Biochemist: The target is a CBS domain-containing protein from Chloroflexota, possibly just one domain of it: MDRAQNLDTACFVPEGGTVWLSTMNVSDVMTKNPVTISPDATLREALETMGRVGCHHLPVISADKHLTGIITARDCRLALRLPDILREYWQDERLANHILVKAVMTPAPMIVEPDASADEAVRLMLVNYVSCLPVMRGETLVGIVTTSDLLLALMNLLRSHPPEDG

The starting design is a 67-residue minibinder: DDDDDDDDRRERRENERAYDEYARMYLRALRNGGPGSMSEEQQRAIRIALRLLELSIAELDDDISDD

Folding the sequences together gives this model.
């Protein structure tokens, strides 16, 4: 992967990142023990779970306890707002009860380890245009890290180290 | 549904306000002679926050057809 993309399509984290994020691990900022959903669940179940928990991302875990994907509230909304032609084909008001998570989710999501630096999580999010990374220790899901988690960590660091008079 | 669109528009406005606030902090740090008012770590943290906010706002723009 040595060829550079056209610069019009690239979004890069500046070199170096922040020292604060490089000294913090993903496990320091992640949401621990996230609520998950089955790939065989319906979009209604996914949306209800997101609403109950107050989250916008759910890791998708199979019956065998394997991470198979990630589903977002945006994924659900897009699937339920099909073009008028396709919507007429799906005339049942219960459309959310018929579409499965596995049909909509992002399969094989980008992951990080809990011992990775928060800087690495930022880099992966910005390079890959994703706002959430499942956190895996081996094959075990131990958390999720989101742009909101990282923004909160940055905000807390800025408040803890206020500007000096200069 | 209209309710979902309203939530996305509100979240987008909140993210844009946060972006403006961080951008103003960064600009003040540069105008006041750089590190005198903010450390290099603080300036880098603000740059990263701006990039993460840009990512979040870009995701919402795909959902908002009127903007």
């Amino acid at each position: 992967m040595d060829r550079a993309q056209n610069l019009d399509t690239a979004c890069f984290v500046p070199e170096g990142g922040t020292v604060w994020l490089s000294t913090m691990n993903v496990s320091d900022v992640m949401t621990k023990n996230p609520v998950t959903i089955s790939p065989d669940a319906t979009l209604r179940e996914a949306l209800e779970t997101m609403g109950r928990v107050g989250c916008h991302h759910l890791p998708v875990i199979s019956a065998d306890k394997h991470l198979t994907g990630i589903i977002t509230a945006r994924d659900c909304r897009l699937a339920l707002r099909l073009p008028d032609i396709l919507r007429e084909y799906w005339q049942d008001e219960r459309l959310a009860n018929h579409i499965l998570v596995k049909a909509v989710m992002t399969p094989a999501p980008m992951i990080v380890e809990p011992d990775a630096s928060a800087d690495e999580a930022v880099r992966l999010m910005l390079v890959n245009y994703v706002s959430c990374l499942p956190v895996m220790r081996g094959e075990t899901l131990v958390g999720i890290v989101t742009t909101s988690d990282l923004l909160l960590a940055l905000m807390n660091l800025l408040r803890s180290h206020p500007p000096e008079d200069g | 549904d209209d309710d979902d669109d309203d939530d996305d528009r509100r979240e987008r406005r909140e993210n844009e306000r946060a972006y403006d606030e961080y951008a103003r902090m960064y600009l003040r740090a540069l105008r006041n002679g750089g590190p005198g008012s903010m450390s290099e770590e603080q300036q880098r943290a603000i740059r990263i926050a701006l990039r993460l906010l840009e990512l979040s706002i870009a995701e919402l723009d795909d959902d908002i057809s009127d903007d």

How does it sit?

Structural biologist: Mostly on its second helix. Binder Ala45, Ile48 and Leu52 cover a hydrophobic surface formed by target Trp20, Val122, Leu126, Leu151, Leu154 and Leu158. Farther along, binder Asp62 and Asp63 form salt bridges with target Arg74 and Arg77. Every structure and outcome here is computed, with no laboratory measurement behind it.

Biochemist: In the first trial, do Gln43 to Arg, Arg44 to Glu, Ser56 to Leu and Asp63 to Phe strengthen or weaken the complex?

Structural biologist: They are predicted to weaken it, leaving no reliable placement. The swaps remove binder Ser56's hydrogen bond to target Thr147 and Asp63's salt bridge, but the blame can't be divided.

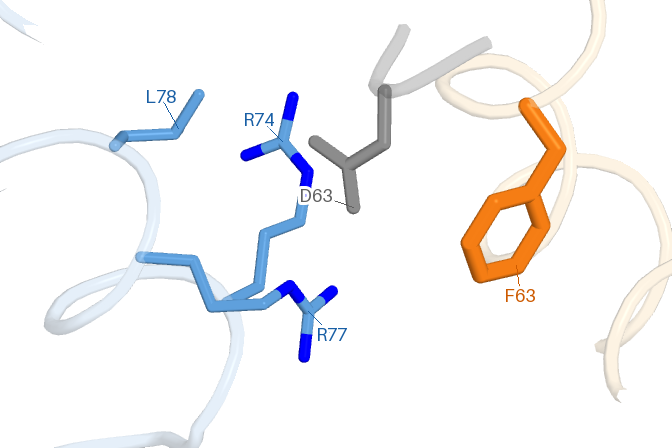
Asp63 to Phe, overlaid on the earlier pose near target Arg74, Arg77 and Leu78, with the old side chain gray, the new one orange and target residues blue. The close-ups each come from a single predicted structure, whose polar contacts are dashed; some don't hold up in repeat predictions, and the text doesn't count them.

Biochemist: Is binding worse or better with Asp5 to Gly, Glu41 to Ile, Gln42 to Ser and Ala45 to Tyr?

Structural biologist: Worse, the prediction says, with the pose uncertain. Binder Gln42 and Ala45 both lay against target Trp20 and Leu158. Serine may be too short there, or tyrosine too bulky.

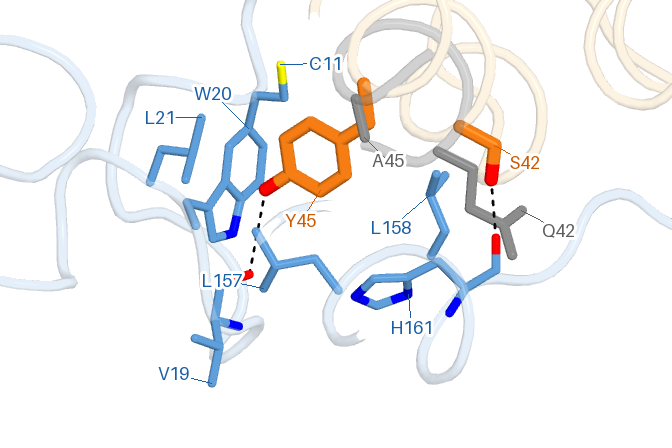
Ala45 to Tyr and Gln42 to Ser near target Trp20, Leu158 and His161.

Biochemist: How does binding shift, if at all, with Ala23 to Lys, Ala45 to Ile, Leu55 to Gln and Asp63 to Ile?

Structural biologist: Upward in the prediction, so this becomes the working design. Binder Ile45 adds target Leu154 to alanine's contacts, and Ile63 trades the salt bridge for packing against target His56, Ala73 and Arg74. Gln55 only brushes the area around target Met125, where leucine nestled, Lys23 makes no lasting contact, and Ser56 loses its hydrogen bond. Added hydrophobic contact may explain the gain, though no swap is isolated.

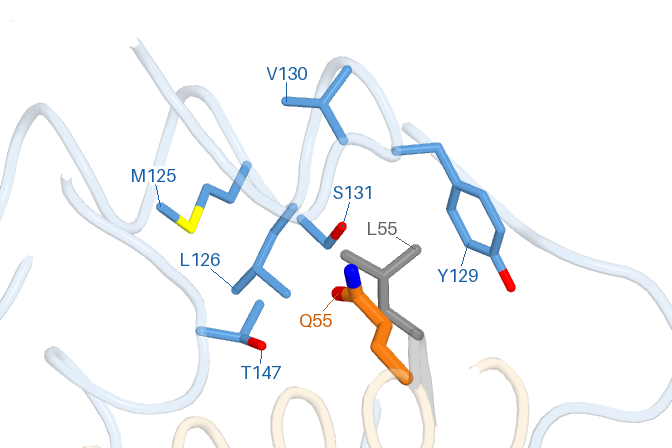
Leu55 to Gln near target Met125, Tyr129 and Val130.

Biochemist: Do Ile46 to Tyr and Ser65 to Ala strengthen the binder's hold?

Structural biologist: No, predicted binding gets weaker. Binder Tyr46 still meets target Leu158, while Ala65 loses serine's faint touch on target Arg81. The pose moves, making contacts elsewhere but separating binder Ile63 from target Ala73.

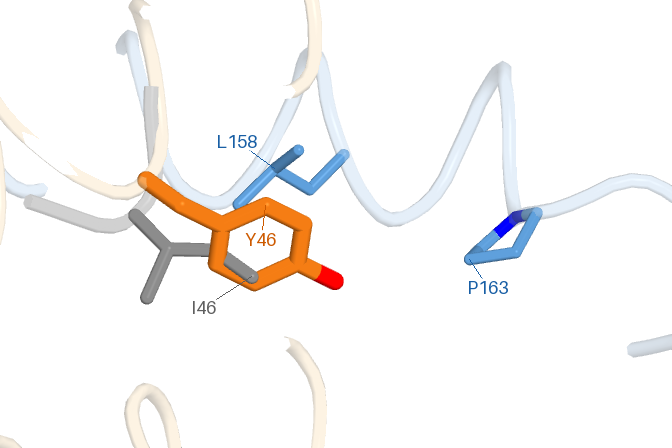
Ile46 to Tyr near target Leu158 and Pro163.

Biochemist: Do Tyr22 to His and Ser56 to Val strengthen or weaken the complex?

Structural biologist: They weaken it greatly in the prediction, and the pose becomes unreliable. Binder Tyr22 covered target Met155 and Leu158, which a smaller, more polar ring may do poorly. Valine might also crowd target Thr147, which Ser56 grazed.

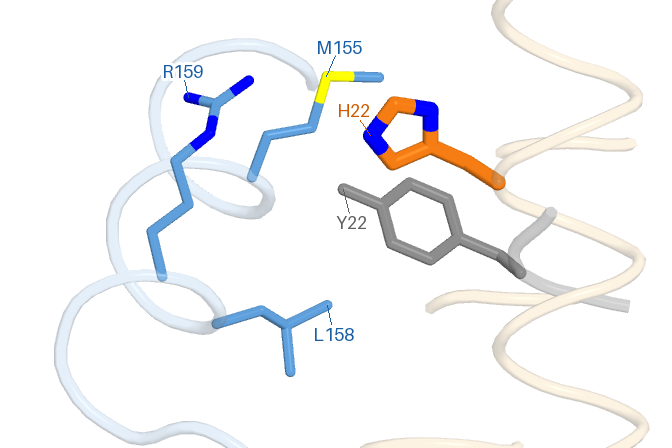
Tyr22 to His, overlaid on the earlier pose near target Met155 and Leu158.

Biochemist: Is binding worse or better with Asp62 to Tyr?

Structural biologist: Most likely neither, by the prediction, so the swap isn't kept. The salt bridge to target Arg74 goes, as does binder Glu59's hydrogen bond to target His57. Tyrosine perhaps compensates by lying against target Arg74 and Leu78 and hydrogen-bonding to Arg81.

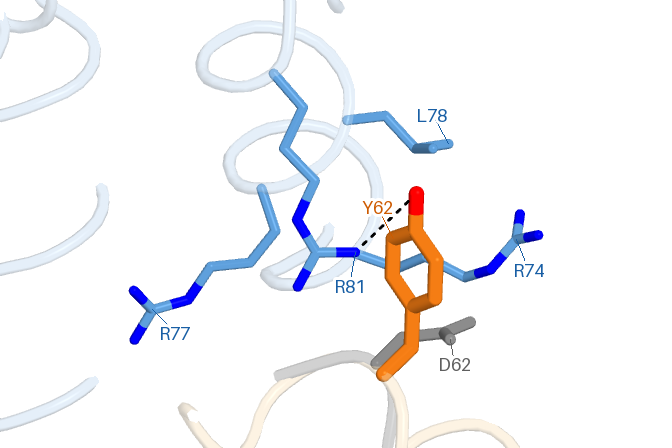
Asp62 to Tyr near target Arg74, Leu78 and Arg81.

Biochemist: How does binding shift with Leu52 to Ala?

Structural biologist: Sharply downward in the prediction, with no dependable pose. Binder Leu52 sat among target Leu126, Thr147 and Leu151, and alanine probably leaves that space unfilled.

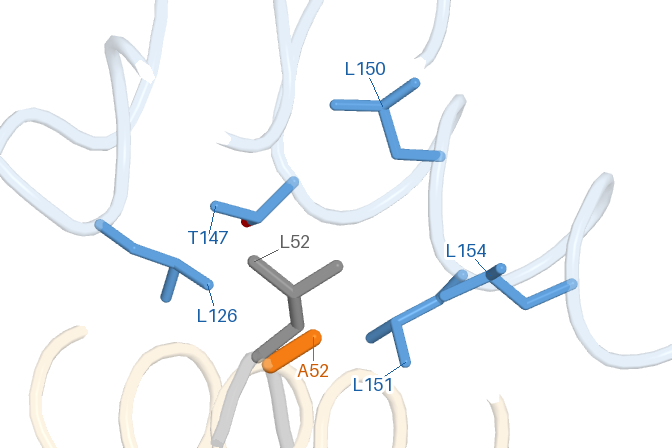
Leu52 to Ala, overlaid on the earlier pose near target Leu126, Thr147 and Leu151.

Biochemist: Do Glu41 to Asp and Leu50 to Met strengthen the hold?

Structural biologist: No, it is expected to weaken. Binder Glu41 hydrogen-bonded to the backbone of target Val19 and Trp20, and aspartate, one carbon shorter, loses those bonds. Binder position 50 has no stable contact either way, so lost reach is the likelier cause.

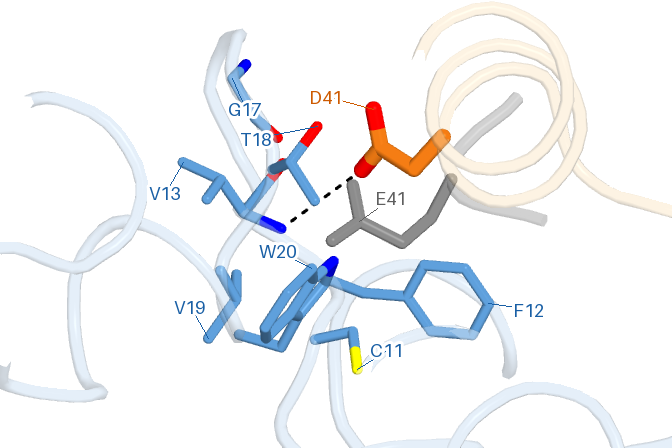
Glu41 to Asp near target Thr18, Val19 and Trp20.

Biochemist: Do Ala18 to Phe, Tyr22 to Trp, Gln42 to Gly and Ile48 to Val strengthen or weaken the complex?

Structural biologist: They are predicted to weaken it severely, and no clear pose emerges. Larger rings may crowd target Met155, glycine removes a side chain that met target Trp20, and valine offers less to target Val122 and Leu154. Any could contribute.

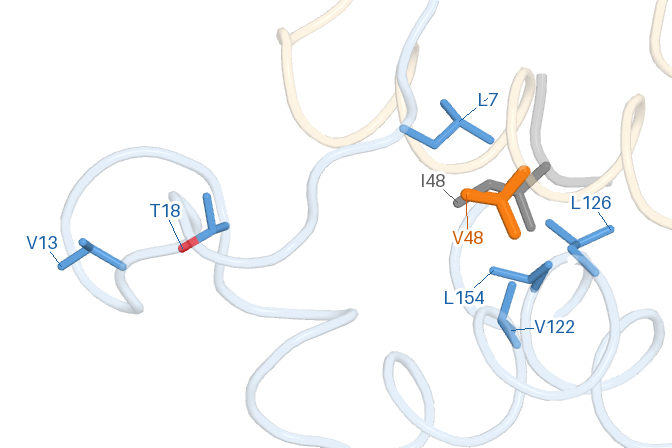
Ile48 to Val near target Val122, Leu126 and Leu154.

Biochemist: Is binding worse or better with Gln42 to His and Arg44 to Asn?

Structural biologist: Better, as predicted, and both join the working design. Binder His42 keeps glutamine's contact with target Trp20 and its bond to the His161 backbone, and trades the bond to Pro162 for packing along His161, Pro162 and Pro163. Flat rings often suit prolines. Asn44 meets target Pro14, whereas arginine had no settled partner, so either swap could help.

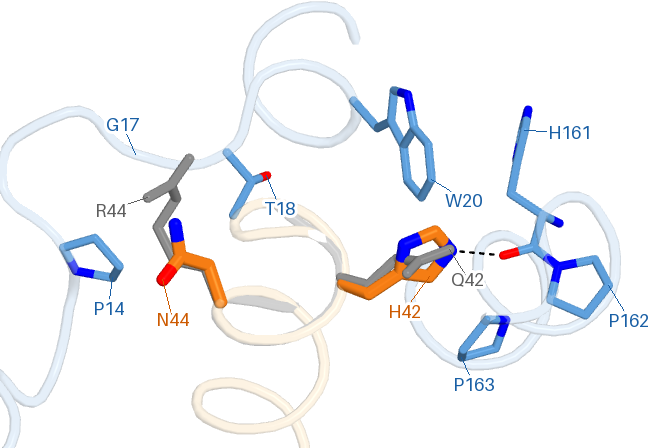
Gln42 to His and Arg44 to Asn near target Pro14, Trp20, His161 and Pro163.

Biochemist: How does binding shift with Leu52 to Tyr, Glu59 to Ser, Leu60 to Met and Asp62 to Val?

Structural biologist: Far downward in the prediction, without a trustworthy placement. Tyrosine may not fit leucine's niche, but binder Glu59's bonds to target His57 and Ser131 and Asp62's salt bridge are also at stake.

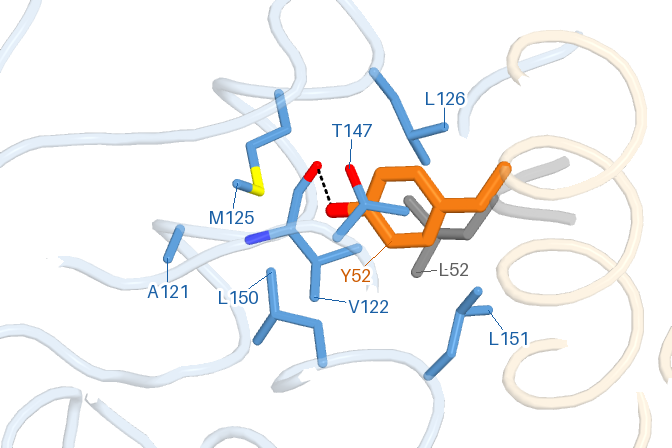
Leu52 to Tyr near target Met125, Leu126, Thr147 and Leu151.

Biochemist: Does Ser37 to Pro strengthen the hold?

Structural biologist: No, predicted binding stays roughly level, and serine remains. This binder loop residue only skimmed target Glu164, so proline has little to lose. Binder Asp62 gains a backbone hydrogen bond to target Arg81, without evident benefit.

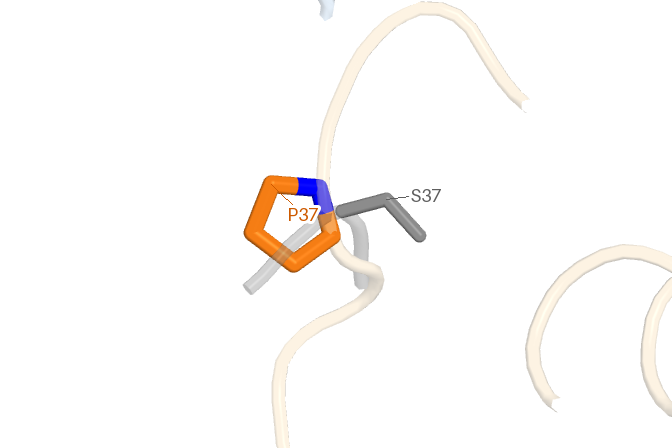
Ser37 to Pro, with no target residue close enough to draw.

Biochemist: Does Asn15 to Tyr strengthen or weaken the complex?

Structural biologist: It weakens the modelled complex. Yet tyrosine hydrogen-bonds to target Ser148, where asparagine had no regular partner. The contacts don't explain this result.

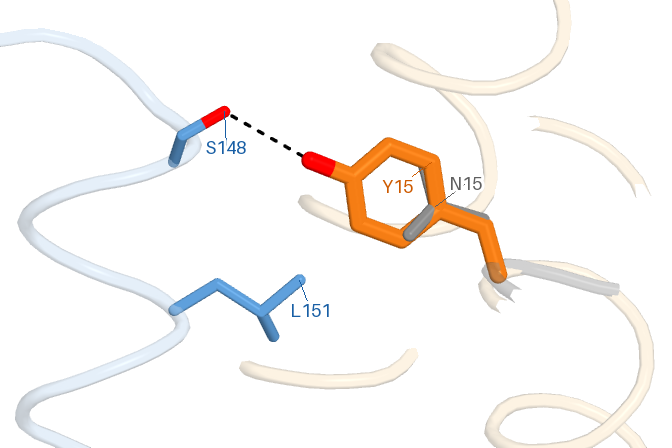
Asn15 to Tyr near target Ser148 and Leu151.

Biochemist: Is binding worse or better with Glu41 to Tyr, Leu52 to Gln, Ile63 to His and Ser65 to Glu?

Structural biologist: Much worse in the prediction, with the placement unresolved. Binder position 41 loses the carboxylate that gripped the target backbone, while 52 and 63 turn polar where hydrophobic side chains fitted. Their effects can't be separated.

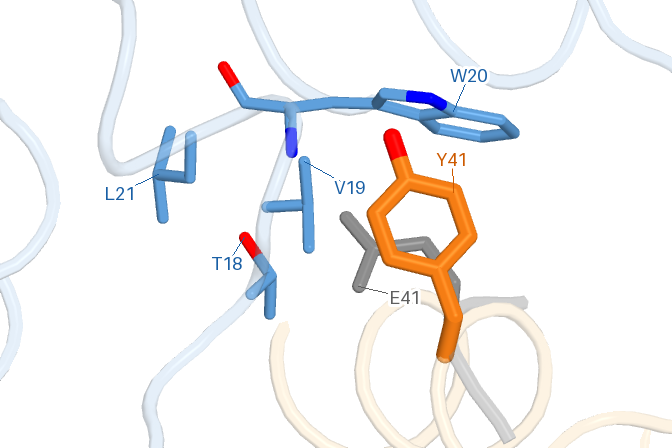
Glu41 to Tyr, overlaid on the earlier pose near target Thr18, Val19 and Trp20.

Biochemist: How does binding shift with Leu52 to Gly?

Structural biologist: Steeply downward in the prediction, and the pose is in doubt. As with alanine, nothing is left to reach target Leu126 and Leu151, and glycine may also loosen the helix.

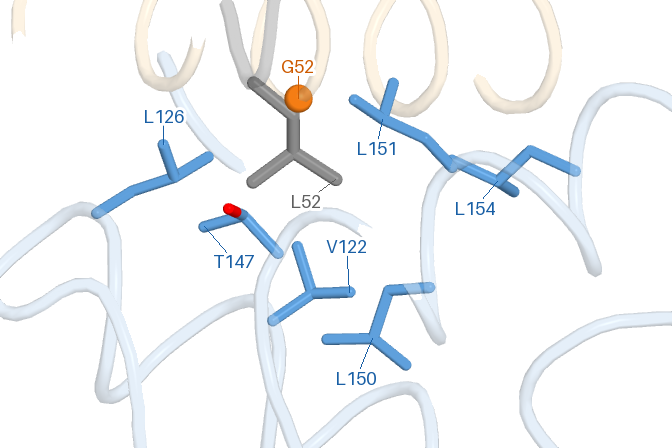
Leu52 to Gly, overlaid on the earlier pose near target Leu126, Thr147 and Leu151.

Biochemist: Do Glu41 to Gln and Glu59 to His strengthen the hold?

Structural biologist: No, computed binding weakens and the pose moves. Binder Gln41 still touches target Thr18 and Trp20 but loses the backbone bonds, suggesting that length alone isn't enough. His59 rests on target Tyr129 instead of bonding to His57 and Ser131, which may also cost.

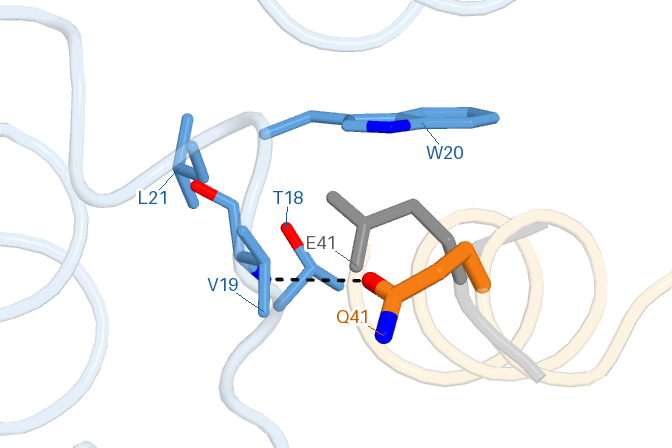
Glu41 to Gln near target Thr18, Val19 and Trp20.

Biochemist: Does Ala49 to Leu strengthen or weaken the complex?

Structural biologist: It strengthens the predicted complex and enters the working design. Alanine hardly reached target Leu151 and Leu154, while leucine settles against both and Met155, apparently filling spare hydrophobic space. Binder Asp62 also gains the backbone bond to target Arg81, though that brought no clear gain earlier.

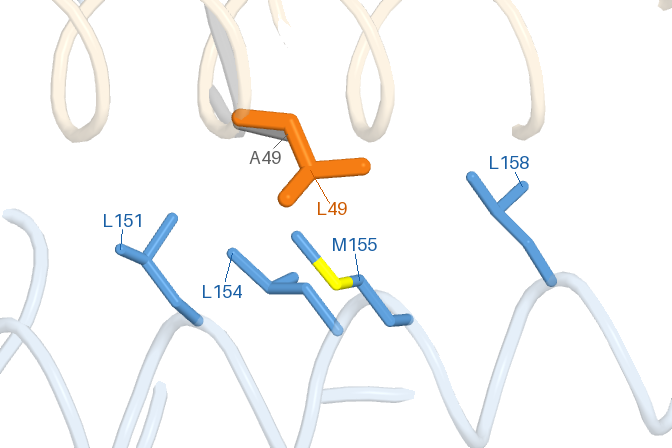
Ala49 to Leu near target Leu151, Leu154 and Met155.

Biochemist: Is binding worse or better with Leu27 to Glu, Glu41 to Leu, Leu52 to Phe and Asp62 to Asn?

Structural biologist: Far worse, by the prediction, with no convincing pose. Binder Leu27 had touched target Gln5, the swaps at 41 and 62 remove bonding carboxylates, and phenylalanine may overfill position 52's niche. No single culprit can be named.

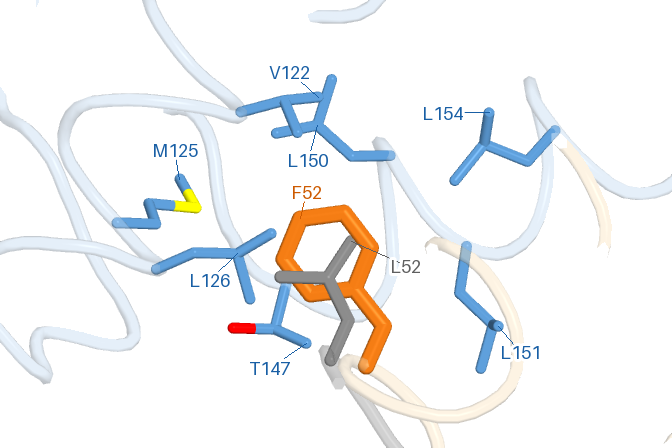
Leu52 to Phe near target Leu126, Thr147 and Leu151.

Biochemist: Which design is best overall?

Structural biologist: The one carrying Ala23 to Lys, Gln42 to His, Arg44 to Asn, Ala45 to Ile, Ala49 to Leu, Leu55 to Gln and Asp63 to Ile. Its interface is confidently modelled, and it is predicted to bind far better than the start: DDDDDDDDRRERRENERAYDEYKRMYLRALRNGGPGSMSEEHQNIIRILLRLLEQSIAELDDIISDD

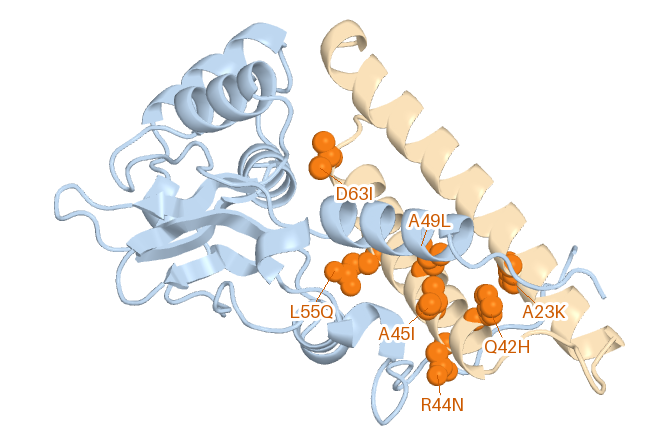
The whole final complex, with the target pale blue, the binder pale orange and side chains that differ from the start as orange spheres.

Biochemist: So what does this target want from a binder?

Structural biologist: The predictions favor a helix presenting branched hydrophobic side chains, Ile45, Ile48, Leu49 and Leu52, to the target surface around Trp20, Val122, Leu126, Leu151 and Leu154, with binder Tyr22 covering target Met155 and Leu158. The leucines at 49 and 52 have the clearest support, from single swaps.

Around that core, they favor binder Glu41 against the target Val19 and Trp20 backbone, His42 beside target Pro162 and Pro163, Glu59 at target Ser131, and Ile63 near target Ala73, though this evidence comes from combined swaps. Binder positions 37 and 62 tolerate some change.

They argue against shrinking Leu52, probably against making it aromatic or polar or replacing Glu41, and against assuming that an extra hydrogen bond means a better design.